Interviewer: We have a nanobody against shikimate kinase from Mobiluncus mulieris.

The target sequence is MMASHLALVSLPGAHLVDLARLLGERSGWPVIEVHEAADLLKADLTQPGIWVLPSNILETPVANRVEEFQVEGGRLIFVSMTWEDSWKAATAGMAPHESGLPWRATYRQLARERMRCLRKLADSEVSGNGTLAEVADRIEAEFGGKPV

The starting nanobody is QVQLVESGGGLVQAGGSLRLSCAVSGRTSSSFVLGWFRQAPGKEREFVAGIGWYDGSPYVADSAKGRFTISRDNAKNSVYLQMDSLKPEDTALYYCAALDIFRSPRGVSADAYDYWGQGTQVTVSS

Co-folded model of the target and the binder:
């Protein structure tokens, strides 16, 4: 693989930091966590490593920076998940009533749209189903081994 | 960032109606929810109604259900709160607020809302 760096993206709750840490342990590459989408505006996109991106990367000017990352040889992987699992993770610390959270239907609609857009932006899609080790194996198969 | 400007507050007799407007400008997101909160003297801010910026799905708090209606006008980048059958208990400072649902789906908690307008006063006389 000639790629110099890798970026992971999903909906909220996909455990991407844990996944990236496992990939980093296997490869020896650093993990680069992007906590706020706006941080990409000033980031050094040429830094090798396993980048973890937030899900709100679809709007300009952040989306343009993600495309620059890809033009520079970075690979963006969409780690897929269900909207239900994302909702469950996002509401894990809340009261047990889903009916007390008025935005569930809105979340479902927007999550489906966001996944559609992330799927179009990403260079590849890997199922997030299963153990972290299984997901890491799928990502490594995309690169024929280590990401860099 | 997004900017929110409320208008339409005023003095009204009990049983009357008002329409509040929230003009939305700046950087918006398809994942925004616009909410109306109100704060009466000596009380905490409470959720009144909210609407998905992109999908227009409305949600109205139980205290306002049947009396208040929330809507949006995409052409004018505005959200409206129609308040009918007003009661003296509705007297409060009304705020427009915005939240990104993917940062927090806690759409009834003021703590979840990152962006706030200045407020518009509604006074309902008996």
């Amino acid at each position: 693989m000639m790629a110099s760096h890798l970026a992971l993206v999903s909906l909220p709750g996909a455990h991407l930091v844990d996944l990236a840490r496992l990939l980093g342990e296997r490869s020896g590459w650093p993990v680069i966590e992007v906590h706020e989408a706006a941080d990409l505006l000033k980031a050094d996109l040429t830094q090798p490593g396993i980048w973890v991106l937030p899900s709100n990367i679809l709007e300009t000017p952040v989306a343009n920076r993600v495309e620059e990352f890809q033009v520079e040889g970075g690979r963006l992987i969409f780690v897929s998940m269900t909207w239900e699992d994302s909702w469950k993770a996002a509401t894990a610390g809340m009261a047990p009533h889903e009916s007390g959270l008025p935005w569930r239907a809105t979340y479902r609609q927007l999550a489906r749209e966001r996944m559609r857009c992330l799927r179009k932006l990403a260079d590849s899609e890997v199922s997030g189903n299963g153990t972290l080790a299984e997901v890491a194996d799928r990502i490594e198969a995309e690169f024929g081994g280590k990401p860099v | 960032q997004v900017q929110l400007v409320e208008s339409g507050g005023g003095l009204v007799q009990a049983g009357g109606s008002l329409r509040l407007s929230c003009a939305v400008s700046g950087r918006t997101s398809s994942s925004f929810v616009l909410g109306w909160f109100r704060q009466a003297p000596g009380k905490e801010r409470e959720f009144v109604a909210g609407i998905g910026w992109y999908d227009g799905s409305p949600y109205v708090a139980d205290s306002a259900k049947g009396r208040f209606t929330i809507s949006r006008d995409n052409a004018k980048n505005s959200v409206y709160l129609q308040m009918d059958s007003l009661k003296p208990e509705d007297t409060a400072l009304y705020y427009c607020a915005a939240l990104d649902i993917f940062r927090s789906p806690r759409g009834v908690s003021a703590d979840a809302y990152d962006y706030w307008g200045q407020g518009t006063q509604v006074t309902v006389s008996s």

How does it sit?

Designer: Every structure and binding outcome here is a computational estimate, and none has been measured. Numbering runs sequentially along each chain, without an antibody scheme.

In CDR3, Ile101 and Phe102 lie against the target helix running from Trp103 to Arg114, and Arg103 forms a salt bridge with target Glu36. Binder Pro105 meets target Trp87, Ala90 and Met94, with Arg106 also against Met94 and Val108 against target Pro102. In CDR2, Tyr54 rests on target Leu110, Asp55 hydrogen-bonds to target Thr106, and Tyr59 covers target Pro102 and Trp103. In CDR1, Val33 touches that tryptophan and Ser29 hydrogen-bonds to target Glu59.

Interviewer: How is predicted binding affected by S31R?

Designer: Negatively. Ser31 in CDR1 only grazes target Leu110 and Arg114. Arginine gains a salt bridge with target Glu59 but brings positive charge close to Arg114, and that repulsion may outweigh the gain.

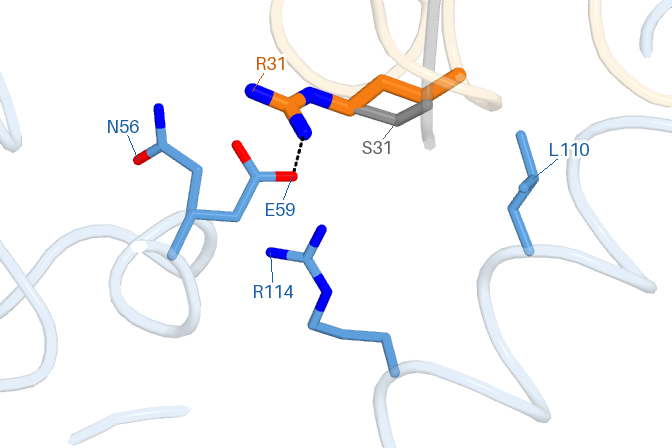
S31R near target Glu59 and Arg114, with the old side chain gray, the new one orange and target residues blue. The close-ups each come from a single predicted structure, whose polar contacts are dashed; the description keeps to bonds found in a majority of the models.

Interviewer: Tell me if V33D, R103Y and Y113W together compromise binding.

Designer: Yes, predicted binding is severely compromised, and no reliable pose emerges. Binder Tyr113 has no stable contact to lose, but the other substitutions put a charge where valine meets target Trp103 and remove the partner of target Glu36. Either could be costly.

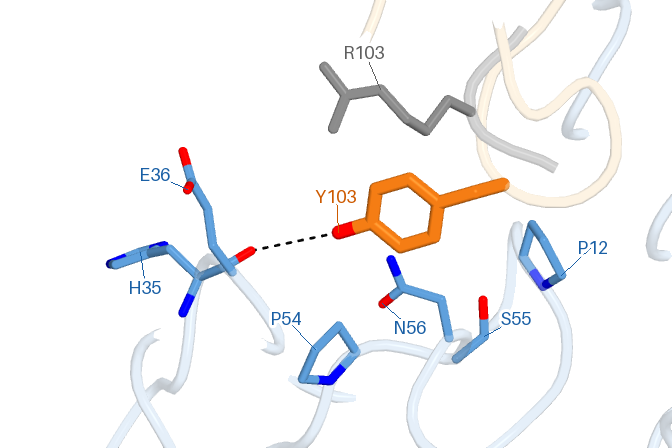
R103Y with target His35, Glu36 and Asn56.

Interviewer: Choose one label for the predicted effect of P105V: beneficial, detrimental, or neutral.

Designer: Beneficial. Valine keeps proline's contacts with target Trp87, Ala90 and Met94 and adds Thr91 and Tyr107, although binder Ser29 loses its hydrogen bond. The branched side chain probably fills this largely hydrophobic patch better. This candidate becomes the parent sequence.

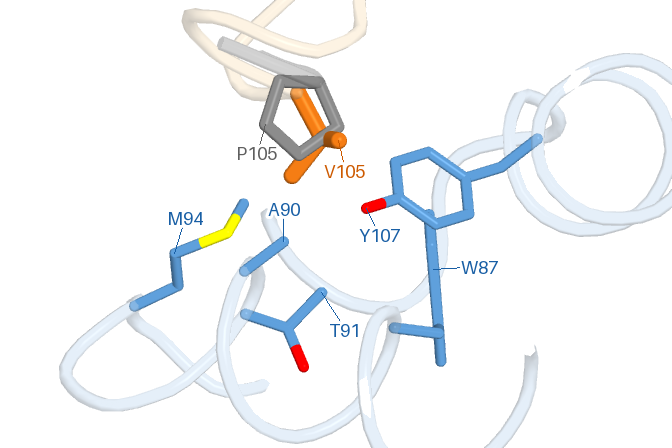
P105V among target Trp87, Ala90, Thr91, Met94 and Tyr107.

Interviewer: Describe the change in predicted affinity from D55E, I101T and G107Q.

Designer: It falls sharply, with no trustworthy pose. The substitutions lengthen the acid bonded to target Thr106, make a hydrophobic contact with target Trp103 and Tyr107 more polar, and add bulk at a glycine skimming Trp103. Their effects can't be separated.

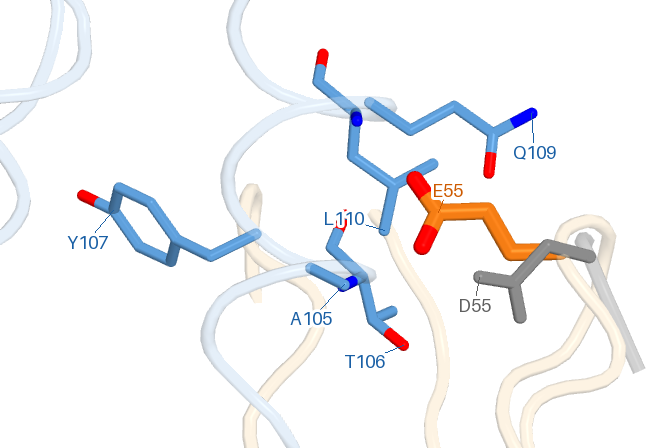
D55E laid onto the parent's pose, near target Thr106, Gln109 and Leu110.

Interviewer: Is the candidate with G52T and P58S predicted to bind better, worse, or the same as the parent sequence?

Designer: Better. Gly52 in CDR2 hardly reaches target Trp103, whereas threonine sits against both Trp103 and Thr106. Ser58 just brushes target Pro102. Binder Tyr54 gains contact with target Thr106 and Gln109, while Ile101 loses Thr106. CDR2 seems to fit more snugly, though neither substitution can claim the credit alone. Both carry forward.

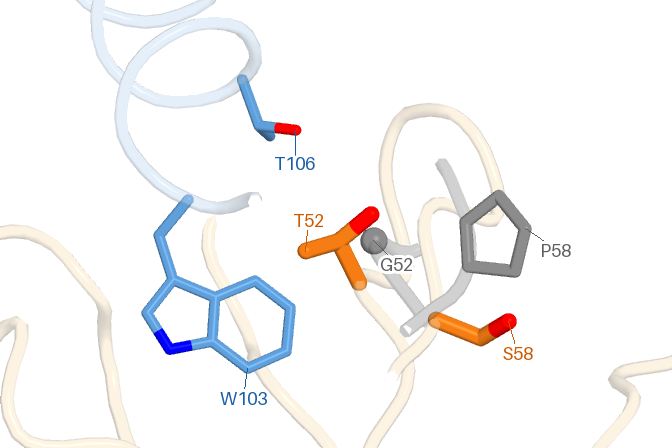
G52T and P58S with target Trp103 and Thr106.

Interviewer: How would F102E change the interaction with the target?

Designer: It is predicted to weaken it greatly. Binder Phe102 touches target Pro12, Tyr107, Leu110, Ala111 and Arg114. Glutamate gains a salt bridge with Arg114 and a hydrogen bond to target Ser55, but loses Tyr107, Leu110 and Ala111. The polar bonds apparently can't replace the ring's hydrophobic coverage.

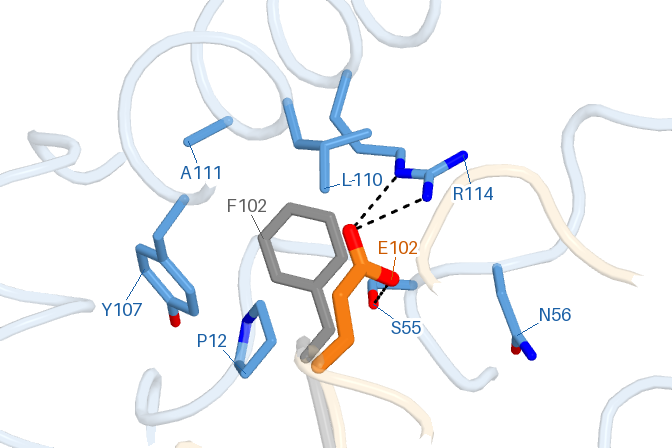
F102E among target Pro12, Ser55, Tyr107, Leu110, Ala111 and Arg114.

Interviewer: How is predicted binding affected by L34I?

Designer: It isn't, really. Neither side chain at this CDR1 position makes lasting contact with the target. The parent sequence keeps leucine.

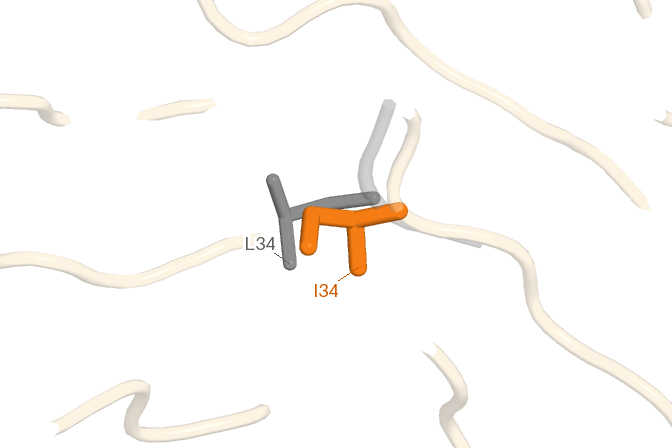
L34I, with no target residue close enough to be drawn.

Interviewer: Do T28I, V33I and S57A compromise binding?

Designer: They don't; they strengthen it in the prediction. Ile33 retains the contact with target Trp103 using a larger hydrophobic group. Ile28 loses threonine's faint touch on target Glu59, and Ala57 gives up serine's hydrogen bond to target Thr106. Meanwhile binder Arg27 gains a hydrogen bond to the backbone of target Thr60. The source of the gain is uncertain, but all three join the parent sequence.

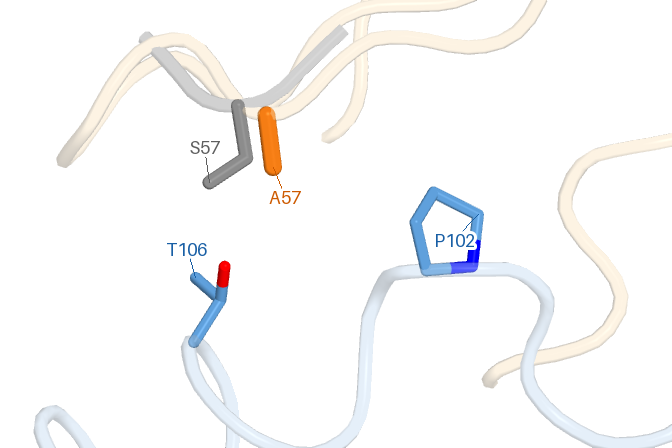
S57A beside target Pro102 and Thr106.

Interviewer: Which label fits Y54G, F102L and V105A: beneficial, detrimental, or neutral?

Designer: Strongly detrimental, by prediction. Gly54 abandons target Thr106, Gln109 and Leu110, and Leu102 loses target Pro12. In the parent, Val105 now reaches target Trp87, Ala90, Met94, Gly100 and Tyr107, with a backbone hydrogen bond to Trp103; alanine keeps only Trp87. The salt bridge to target Glu36 goes too. Shrinking three side chains probably leaves too little surface in contact.

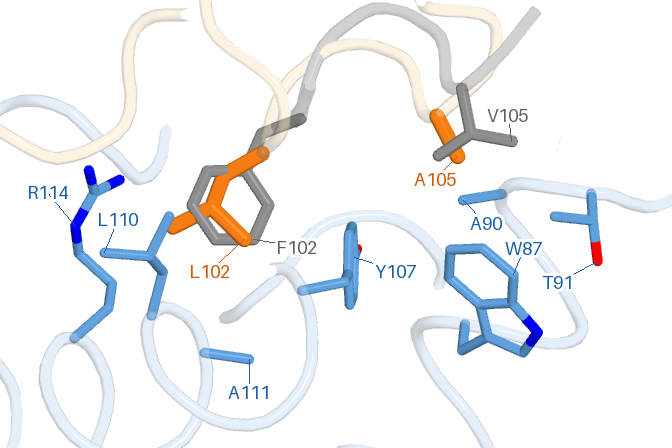
F102L and V105A with target Trp87, Ala90, Tyr107, Leu110 and Arg114.

Interviewer: What happens to predicted affinity with R27L and D55E?

Designer: It falls. Leucine can't make arginine's hydrogen bond to the target Thr60 backbone. Glu55 loses target Thr106 and only skims Gln109, and binder Arg103 loses its salt bridge. Aspartate's shorter reach may suit Thr106, though glutamate isn't tested alone.

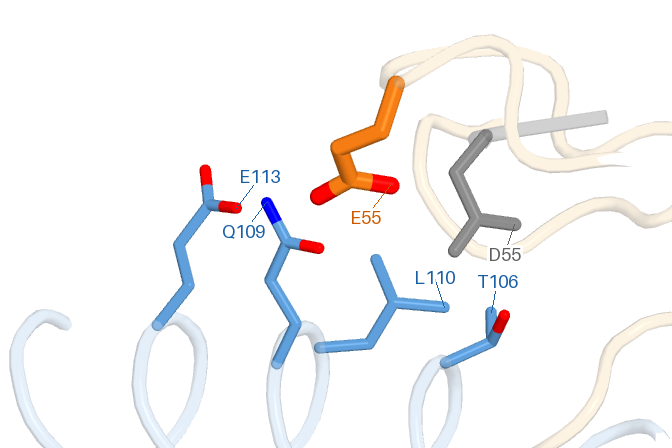
D55E near target Thr106, Gln109 and Glu113.

Interviewer: With I33V and V105P, is predicted binding better, worse, or the same?

Designer: Worse. Both restore starting residues. Val33 still meets target Trp103. Pro105 touches target Trp87, Ala90 and Thr91 but loses Met94, Gly100, Tyr107 and the backbone bond to Trp103. Proline has no amide hydrogen to donate and restricts the loop, which may explain those losses.

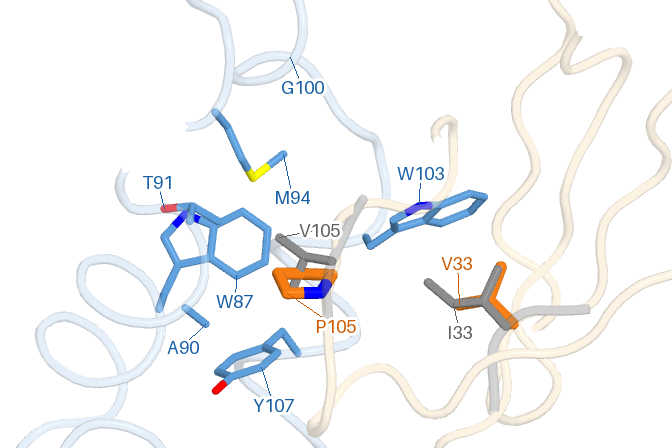
V105P and I33V with target Trp87, Met94, Trp103 and Tyr107.

Interviewer: How would T52V, Y54F and A57S change the interaction?

Designer: They would be expected to weaken it. Val52 keeps threonine's contacts, Phe54 holds target Gln109 and Leu110 but loses Thr106, and Ser57 regains its hydrogen bond to Thr106. The hydroxyls removed at binder positions 52 and 54 may matter, but these contacts don't clearly explain the drop.

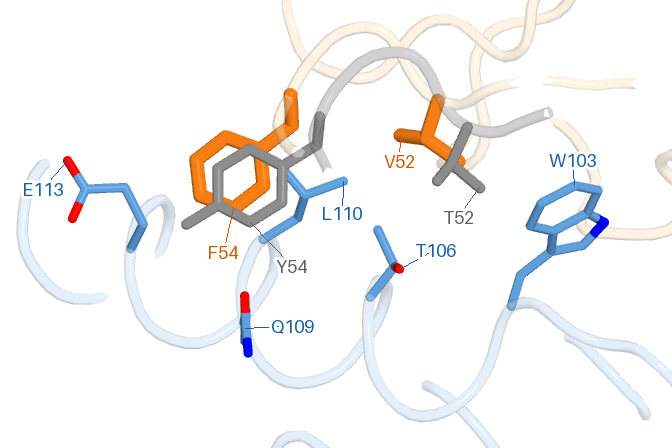
Y54F and T52V with target Trp103, Thr106, Gln109 and Leu110.

Interviewer: How do Y59V and F102T affect predicted binding?

Designer: Very negatively. Val59 still touches target Pro102 and Trp103, but Thr102 retains only target Arg114 from the ring's contacts. That loss is the likelier cause, given the result with F102E alone.

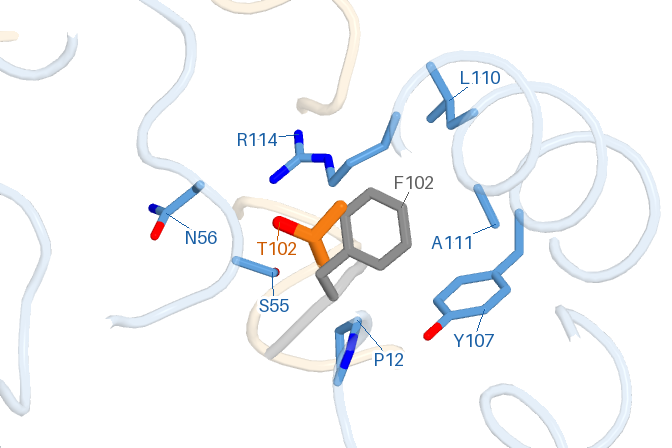
F102T with target Pro12, Tyr107, Leu110, Ala111 and Arg114.

Interviewer: Tell me if A57V, V108T and D111N compromise binding.

Designer: No, predicted binding is intact and about level. Val57 makes firmer contact with target Pro102, without evident benefit. Binder positions 108 and 111 now sit clear of the target with either residue. The parent sequence stays.

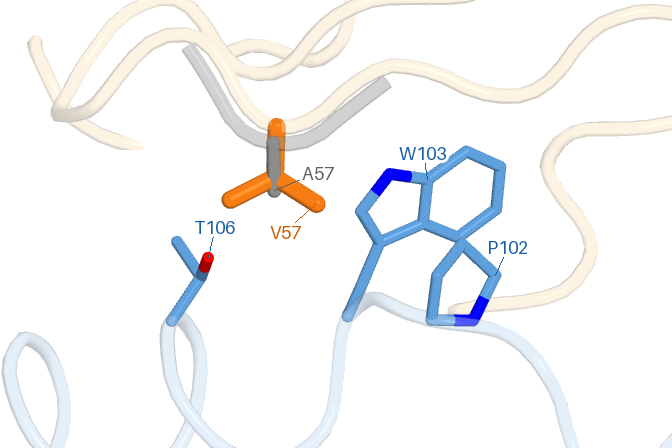
A57V near target Pro102, Trp103 and Thr106.

Interviewer: Choose a label for I101F with R103Y.

Designer: Detrimental, with a large predicted loss. Phe101 adds target Thr106 and Leu110 to isoleucine's Trp103 and Tyr107, but Tyr103 loses the salt bridge to target Glu36 and finds no replacement. The missing charge could be responsible, or the larger ring could crowd the interface.

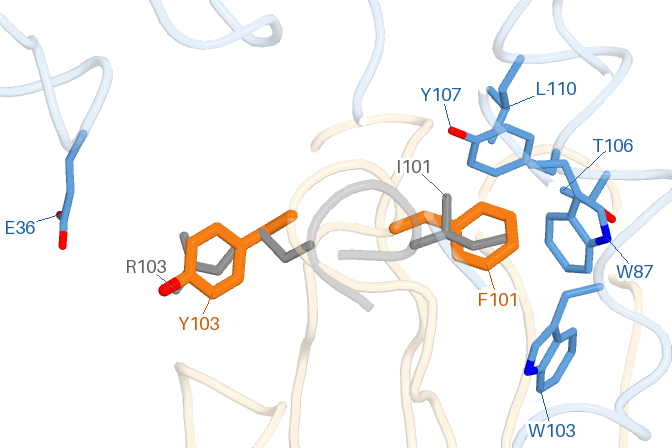
I101F and R103Y with target Glu36, Trp103, Tyr107 and Leu110.

Interviewer: Describe the change in predicted affinity from V105R and R106L.

Designer: It drops. Arg105 leaves the hydrophobic patch, merely brushing target Ala90 and Gly93. Leu106 gives up arginine's contact with target Met94 and takes over Trp87, Ala90, Thr91 and Tyr107, with a backbone hydrogen bond to Ala90. Binder Val108 also gains a backbone bond to target Glu98. The loop appears to shift so that the patch stays covered, without fully compensating.

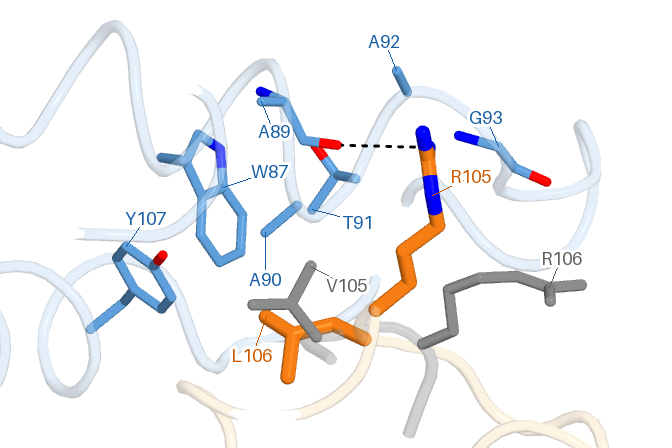
V105R and R106L near target Trp87, Ala90 and Tyr107, with the old binder laid onto the new pose.

Interviewer: Is the candidate with Y54I, A57S and V105P predicted to be better, worse, or the same?

Designer: Worse. Ile54 keeps only target Leu110, and Pro105 only target Trp87 and Ala90. Ser57 makes no hydrogen bond this time, and binder Asp55 fits less closely against target Thr106. Thinner contact in both CDR2 and CDR3 plausibly accounts for it.

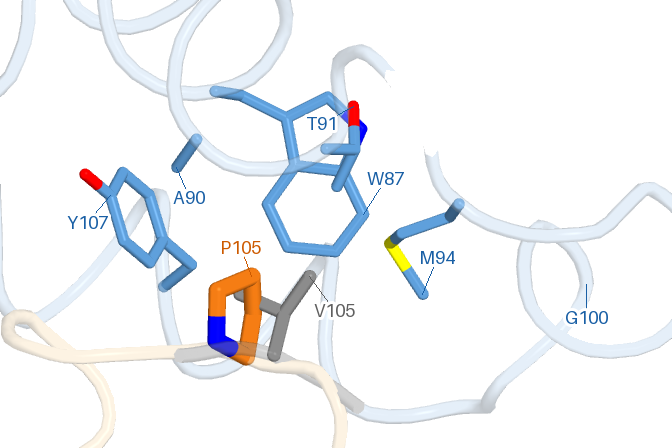
V105P with target Trp87, Ala90, Met94 and Tyr107.

Interviewer: How would Y54F, R103E and R106G change the interaction?

Designer: They are predicted to weaken it greatly. Phe54 again loses target Thr106, and Gly106 scarcely reaches target Met94, though binder Val105 gains target Thr91. Glu103 can't pair with the similarly charged target Glu36 and only grazes Asn56. The charge reversal is a reasonable suspect, but it isn't isolated.

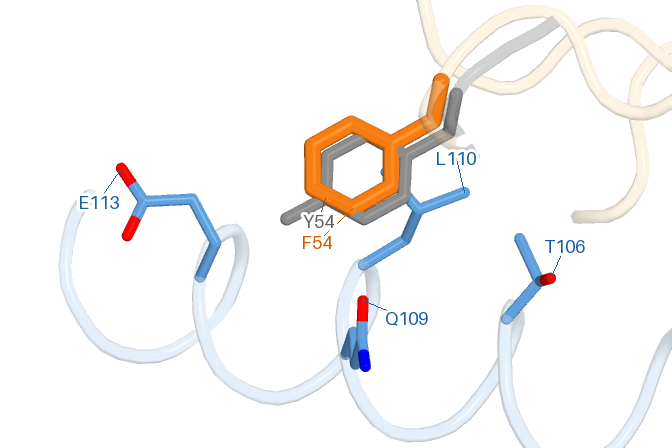
Y54F near target Thr106, Gln109 and Leu110.

Interviewer: Which design comes out best overall?

Designer: The parent sequence carrying T28I, V33I, G52T, S57A, P58S and P105V. It has a confidently modelled interface and is predicted to bind far better than the start.

Its sequence is QVQLVESGGGLVQAGGSLRLSCAVSGRISSSFILGWFRQAPGKEREFVAGITWYDGASYVADSAKGRFTISRDNAKNSVYLQMDSLKPEDTALYYCAALDIFRSVRGVSADAYDYWGQGTQVTVSS

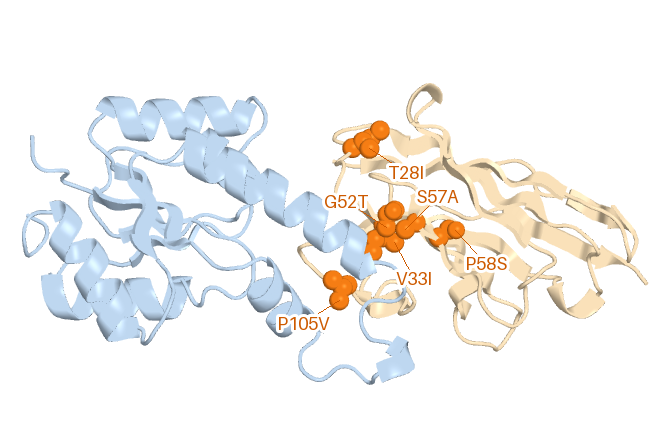
The final complex, with the target pale blue, the binder pale orange and side chains that differ from the start as orange spheres.

Interviewer: What does this target want from a binder?

Designer: The predictions favor hydrophobic coverage of its helices. The clearest evidence, from single substitutions, supports binder Phe102 against target Tyr107, Leu110 and Ala111, and a branched Val105 against target Trp87, Ala90 and Met94.

Combined substitutions give less certain support to the rest. Binder Ile33, Thr52, Tyr59 and Ile101 surround target Trp103, while Tyr54 and the short Asp55 meet target Thr106. At the edges, binder arginines at 27, 103 and 106 reach the target's Thr60 backbone, Glu36 and Met94, respectively.

The predictions argue against polar residues at binder position 102, proline at 105, arginine at 31, shrinking several hydrophobic contacts together, and probably removing the positive charge at 103. An extra salt bridge or hydrogen bond is not enough if it costs hydrophobic contact or brings like charges together.